Biochemist: The target is the flagellar protein FlgN: MANLPLITVVADVVGNLINGHYRHQQQMTQLENEYRLEKARIEQDTTLSCKKIDALLSYALKDLEVKVEHHRQHFSLLVNSLNLQLEESRVLQQHINDLMKVAINPQEVPEIHIMVLKILDTMLEAQRQNSTQRHNLLVQHLQNSMLIDSNLGGFLPKL

The starting binder is: MSEDDRRRRRRLRRAIRYIRRLIRQLSRLKAAARRQVRRNRDQRDALSERDFRFLRGFYFDNVIQNRVMIKAARILLRALRRSLRRRERAERR

In silico complex, binder last:
Amino acid sequence: MANLPLITVVADVVGNLINGHYRHQQQMTQLENEYRLEKARIEQDTTLSCKKIDALLSYALKDLEVKVEHHRQHFSLLVNSLNLQLEESRVLQQHINDLMKVAINPQEVPEIHIMVLKILDTMLEAQRQNSTQRHNLLVQHLQNSMLIDSNLGGFLPKL
Amino acid sequence: MSEDDRRRRRRLRRAIRYIRRLIRQLSRLKAAARRQVRRNRDQRDALSERDFRFLRGFYFDNVIQNRVMIKAARILLRALRRSLRRRERAERR
Repeated sequence: MANLPLITVVADVVGNLINGHYRHQQQMTQLENEYRLEKARIEQDTTLSCKKIDALLSYALKDLEVKVEHHRQHFSLLVNSLNLQLEESRVLQQHINDLMKVAINPQEVPEIHIMVLKILDTMLEAQRQNSTQRHNLLVQHLQNSMLIDSNLGGFLPKL
Repeated sequence: MSEDDRRRRRRLRRAIRYIRRLIRQLSRLKAAARRQVRRNRDQRDALSERDFRFLRGFYFDNVIQNRVMIKAARILLRALRRSLRRRERAERR
């Protein structure tokens, strides 16, 4: 009978050690499962964030392509306008030079002299207007260049 | 009639040919400006409203400028032709 209390105490101690070991194993397994789940959540969130960034980049690149094509078309129209003005100015200058030689010739027929002076007045005015229009085209080009610099800085959407 | 009168008539005929050539060249420039008006309209969707209005105004100003010069040249052509006919009639009398 003296061994019965000792056996009970030993059984209680061994039982507590076994139960403590089993709870530790259970906690380690639970911690491992929580770690794997949290790692999988982080990996999924990273993948979704990368997909969102790729979609935004693809949209921004497509939008940039459209804007570049529009600028190219506008620049082509400006170049064509400048070429038209240069051709007109060259043609008018040739005629102004030819008519001026007639205008300063004192031996010219009076009817021709008077008519040459009248058309020279019209052509000199047209040449001044051509110079003004070339200036306005250059100002328009500079304004478009400054607009592109501003838009390029804000072209990509904010992330 | 005098040699001076024949020389003046020859100069008038030469001036008439010159003005006709000038009108043809201005008409080609006007036609080029009208083509650019159509091109600007056809590319309207690629342009901002401000840029479309600017280029439309630019091309129309070129068309109007050529029209003004052609009108002036035609008036002068008619006046030179009248003067030549008057000198030709005076010589036959």

Structural biologist: Every structure and binding outcome here is a prediction, and nothing is measured.

Biochemist: What do the binder mutations R11K and L29P do in the first step?

Structural biologist: The variant is predicted to bind far worse than the starting sequence, which stays. In the binder's first helix, Arg11 originally meets target Val109, and Leu29 meets target Glu88 and Val91. The variant cannot be placed reliably. Proline may disrupt the helix, though its effect isn't isolated.

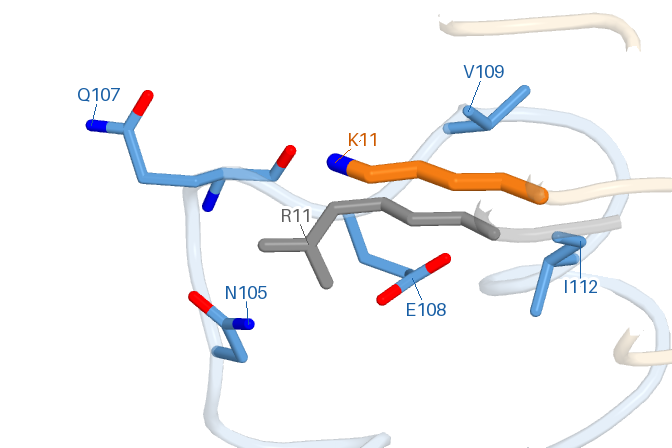
R11K near target Glu108 and Val109, with the old side chain gray, the new one orange and target residues blue. In every panel, a dashed line is a polar contact in that particular model; the discussion ignores those that don't recur across predictions.

Biochemist: What about L12F with Y18L?

Structural biologist: That scores above the start and becomes the parent sequence. In the first helix, Leu12 touches target Ile112, while the larger Phe12 also reaches Val109 and Glu111. Leu18 gives up tyrosine's hydrogen bond to target His95, keeps Leu99 and adds Asp98. Better nonpolar packing may explain the gain, but either mutation could be responsible.

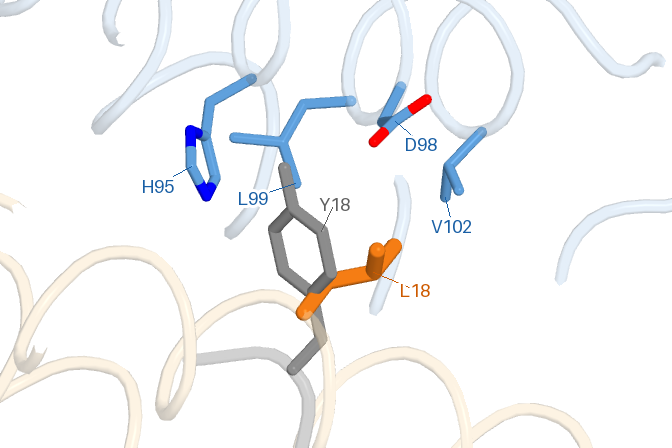
Y18L beside target His95, Asp98 and Leu99.

Biochemist: And Q65L with M69Q?

Structural biologist: They underperform badly in silico. On the parent's second helix, Gln65 hydrogen-bonds to target Glu88 and Asn130, while Met69 rests against target Leu92, Met123 and Ala126. No dependable arrangement emerges for the variant. Swapping polar and nonpolar character probably mismatches these patches.

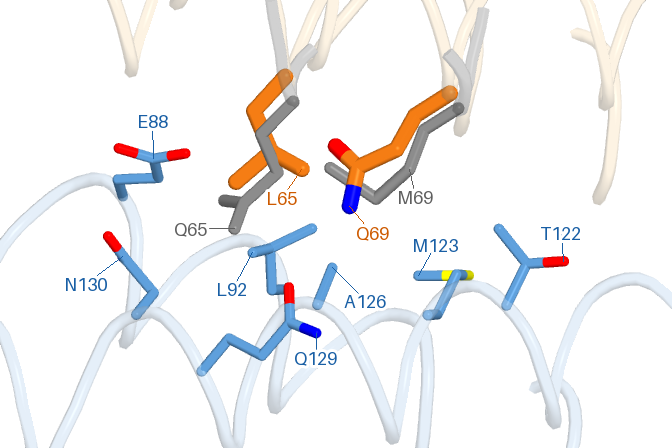
Q65L and M69Q among target Glu88, Leu92, Met123 and Asn130.

Biochemist: How do L29I and A73T fare?

Structural biologist: They score below the parent sequence. Binder Ile29 keeps target Glu88 but trades Glu87 and Val91 for Leu92. On the second helix, Thr73 presses against target Ile119, which alanine only grazes. Binder Arg39 and Gln43 lose target Leu77, so the new packing may come at a cost elsewhere.

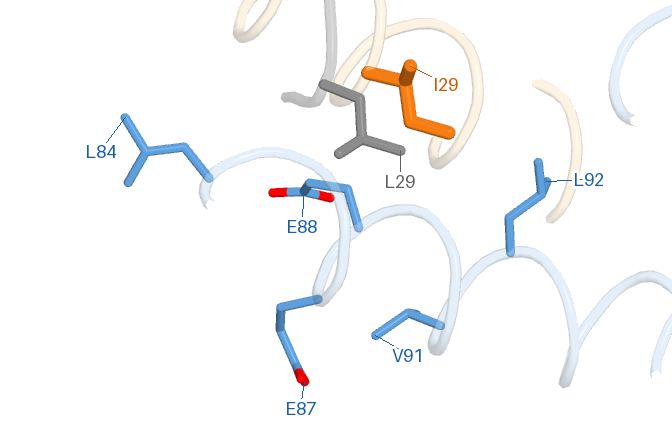
L29I near target Glu88, Val91 and Leu92.

Biochemist: What happens with L29V and D51P?

Structural biologist: Predicted binding is much worse, and the binder's position is uncertain. Valine has less reach toward target Glu88 and Val91 than leucine. On the second helix, proline cannot supply Asp51's hydrogen bonds to target His74 and Gln140, and may distort the backbone. Either could hurt.

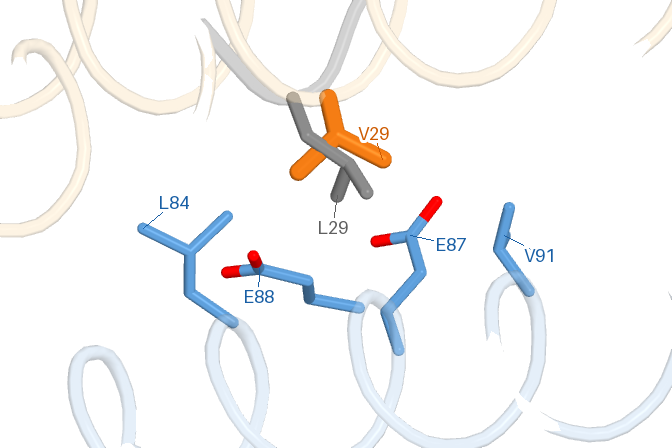
L29V beside target Glu87, Glu88 and Val91.

Biochemist: And R11K with N66Y?

Structural biologist: This pair scores far below the parent sequence. Binder Arg11's salt bridge to target Glu108 gives way to a lysine hydrogen bond with the Gln107 backbone and contact with Val109. Second-helix Tyr66 hydrogen-bonds to target Glu88, which asparagine scarcely reaches. Binder Leu18 and Ile19 lose target Leu99, but the contacts don't clearly explain so large a drop.

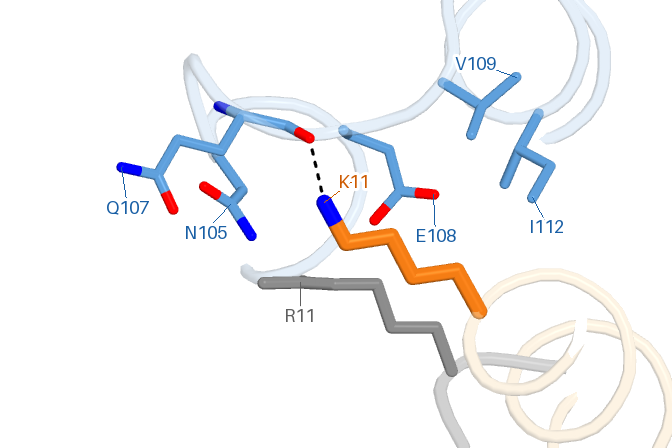
R11K near target Gln107, Glu108 and Val109.

Biochemist: What do L18V and N40S give?

Structural biologist: A variant predicted to bind much worse, with no trustworthy placement. In the parent's first helix, Leu18 lies against target Asp98 and Leu99, while Asn40 only skims target Leu77. Valine's shorter reach and poorer fit in helices are plausible causes, though serine may contribute.

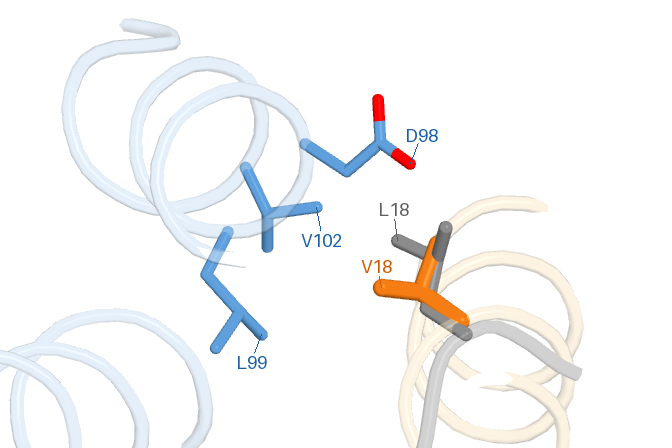
L18V beside target Asp98, Leu99 and Val102.

Biochemist: How about N40D with R87K?

Structural biologist: It underperforms the parent sequence in silico. Binder Asp40 makes fuller contact with target Leu77, and Lys87, late in the second helix, keeps arginine's salt bridge to target Glu111. However, binder Arg39 and Gln43 lose Leu77. A carboxylate may be a poor neighbor for that nonpolar side chain.

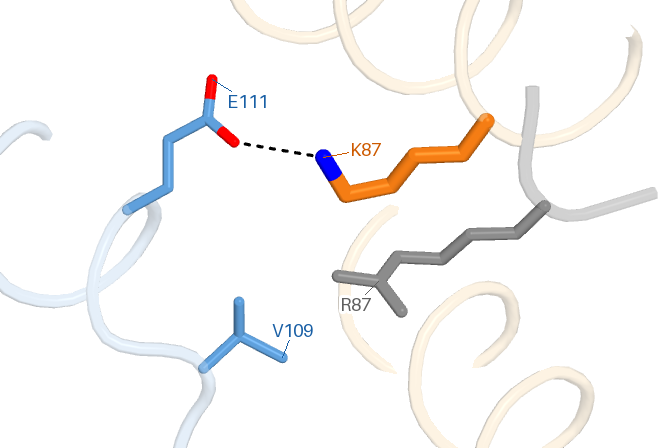
R87K near target Val109 and Glu111.

Biochemist: What comes of F12I and N66A?

Structural biologist: Together they score well below the parent sequence, and the complex is too uncertain to read. Binder Phe12 spans target Val109, Glu111 and Ile112, whereas binder Asn66 only brushes target Glu88. That makes losing the broad ring the likelier cause, without proving it.

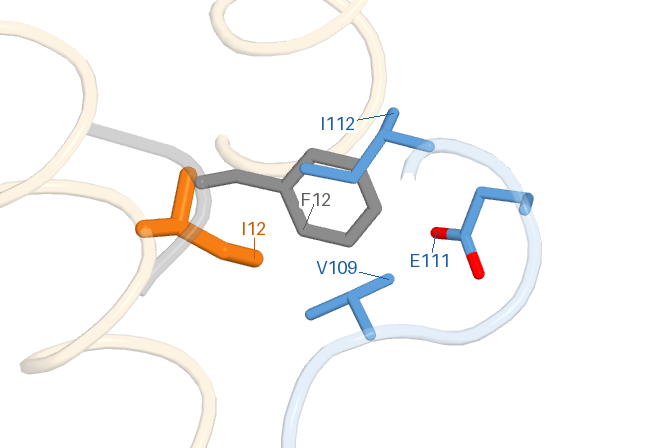
F12I beside target Val109, Glu111 and Ile112.

Biochemist: And D51L with Y59F?

Structural biologist: The variant scores about level with the parent sequence, which is retained. Binder Leu51 touches target His74 and Gln140 without aspartate's hydrogen bonds. Second-helix Phe59 loses tyrosine's hydrogen bond to target Ser81 but still lies against Ser81 and Leu84. Those bonds seem dispensable when packing remains.

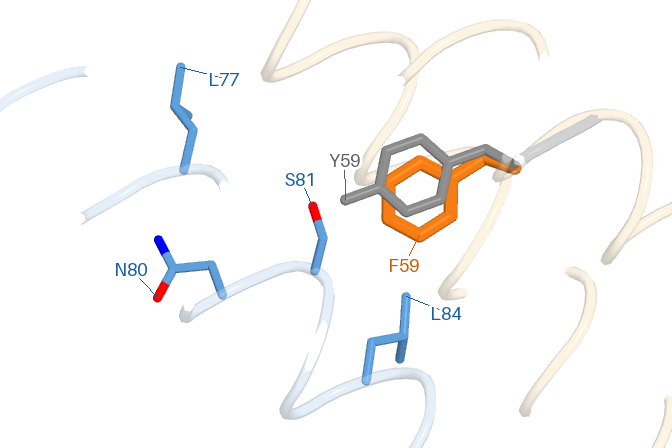
Y59F near target Ser81 and Leu84.

Biochemist: Where do Y59R and L80H land?

Structural biologist: Far below the parent sequence in silico, with no reliable binding mode. Arginine replaces the ring against target Ser81 and Leu84, and histidine replaces a second-helix leucine against target Met115. Both add polarity where nonpolar packing is probably useful.

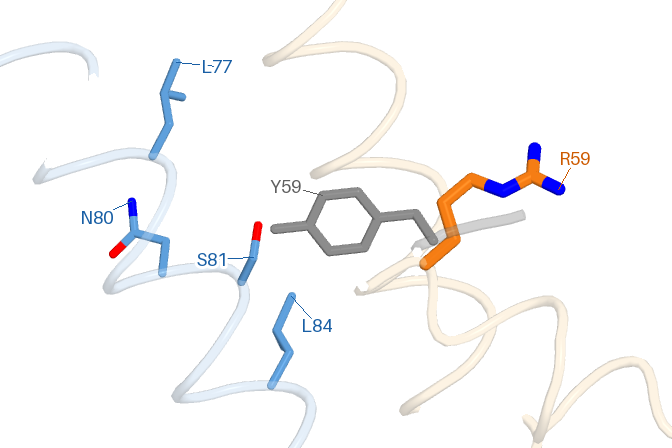
Y59R beside target Leu77, Ser81 and Leu84.

Biochemist: What about F12Q and L29M?

Structural biologist: The result is predicted to bind far worse, and its contacts can't be assigned. Polar glutamine replaces the ring against target Val109 and Ile112, while flexible methionine replaces leucine against target Glu88 and Val91. Either could loosen the first helix's hold.

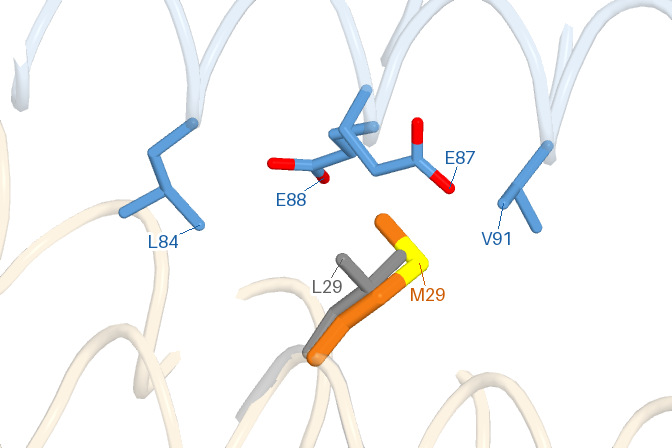
L29M laid onto the earlier design's pose, near target Glu87, Glu88 and Val91.

Biochemist: How do R21Y and A33E do?

Structural biologist: They underperform heavily in silico, leaving the binder's placement unresolved. In the parent's first helix, Arg21 only grazes target His95 and Asp98, and Ala33 hardly meets target Leu84. Such light contacts don't explain the loss, though making the binder less positive near an acidic stretch might matter.

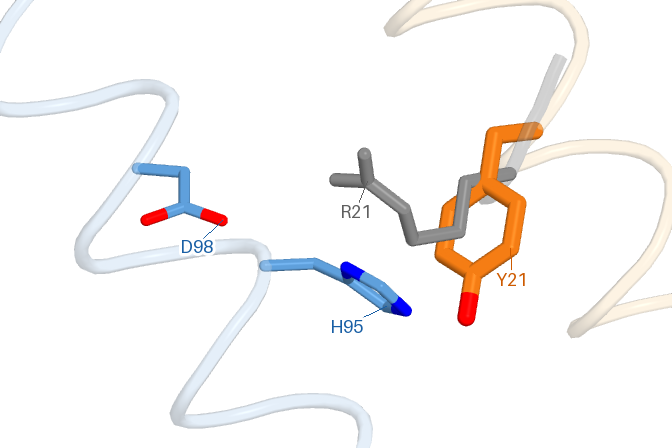
R21Y near target His95 and Asp98.

Biochemist: And D45S with L55V?

Structural biologist: This step scores far below the parent sequence. First-helix Asp45 brushes target His70, while serine finds no lasting partner. Second-helix Leu55 lightly touches target Leu77, Leu78, Ser81 and Leu137, and valine no longer reaches Ser81 or Leu137. Binder Arg39, Ala46 and Asp51 also lose interactions, suggesting that this end of the interface sits less well.

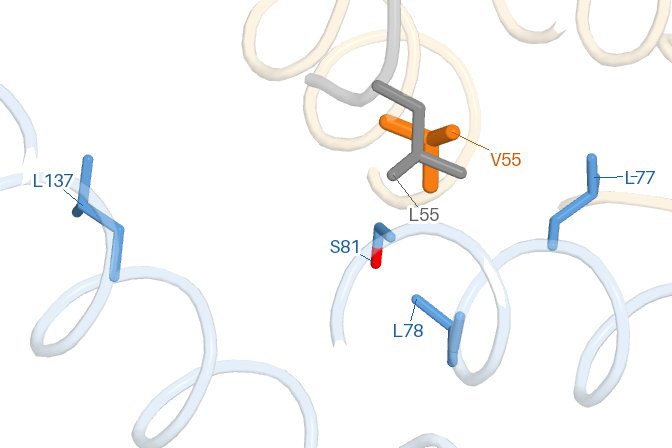
L55V among target Leu77, Leu78, Ser81 and Leu137.

Biochemist: What do R11Q and Q25D do?

Structural biologist: They outperform the parent sequence in silico, and both are carried forward. Binder Gln11 exchanges arginine's salt bridge to target Glu108 for a hydrogen bond to the Gln107 backbone, while nestling against Glu108 and Val109. First-helix Asp25 keeps glutamine's contacts with target Val91 and His95 and adds a hydrogen bond to His95. Lys11 reaches the same backbone in a losing variant, so that bond alone seems insufficient, and neither mutation can take sole credit.

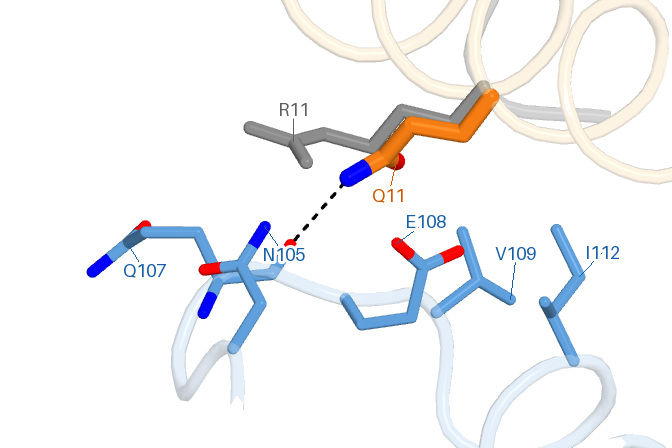
R11Q beside target Gln107, Glu108 and Val109.

Biochemist: Which design is best overall?

Structural biologist: The one carrying R11Q, L12F, Y18L and Q25D. It has a confidently modelled interface and is predicted to bind far better than the start.

Its sequence is: MSEDDRRRRRQFRRAIRLIRRLIRDLSRLKAAARRQVRRNRDQRDALSERDFRFLRGFYFDNVIQNRVMIKAARILLRALRRSLRRRERAERR

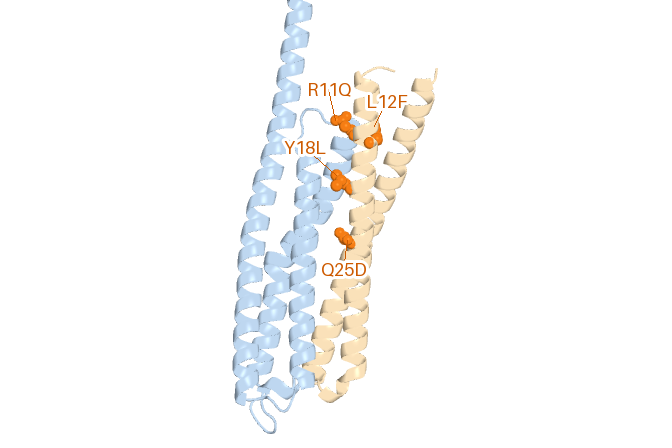
The final complex, with the target pale blue, the binder pale orange and side chains differing from the start as orange spheres.

Biochemist: So what does this target want from a binder?

Structural biologist: The predictions favor two helices that combine nonpolar packing with well-placed polar groups, although paired mutations make each preference an inference. On the first helix, they favor glutamine at 11 against the target's Gln107 to Val109 loop, an aromatic ring at 12 over target Val109 and Ile112, and leucine at 18 against target Leu99. Aspartate at 25 suits target His95, and leucine at 29 suits target Glu88 and Val91.

On the second helix, they favor leucine at 55, an aromatic ring at 59 against target Ser81 and Leu84, glutamine at 65, and methionine at 69 against target Leu92 and Met123. Binder Leu76 and Leu80 cover target Met115. The hydroxyl at 59 and the hydrogen bonds at 51 appear optional.

The predictions argue against prolines within the helices, valine at 18 or 55, and polar replacements at 12, 59, 69 or 80. Every variant replacing binder Leu29 also scores lower, even with a similar nonpolar residue, so shape probably matters alongside hydrophobicity.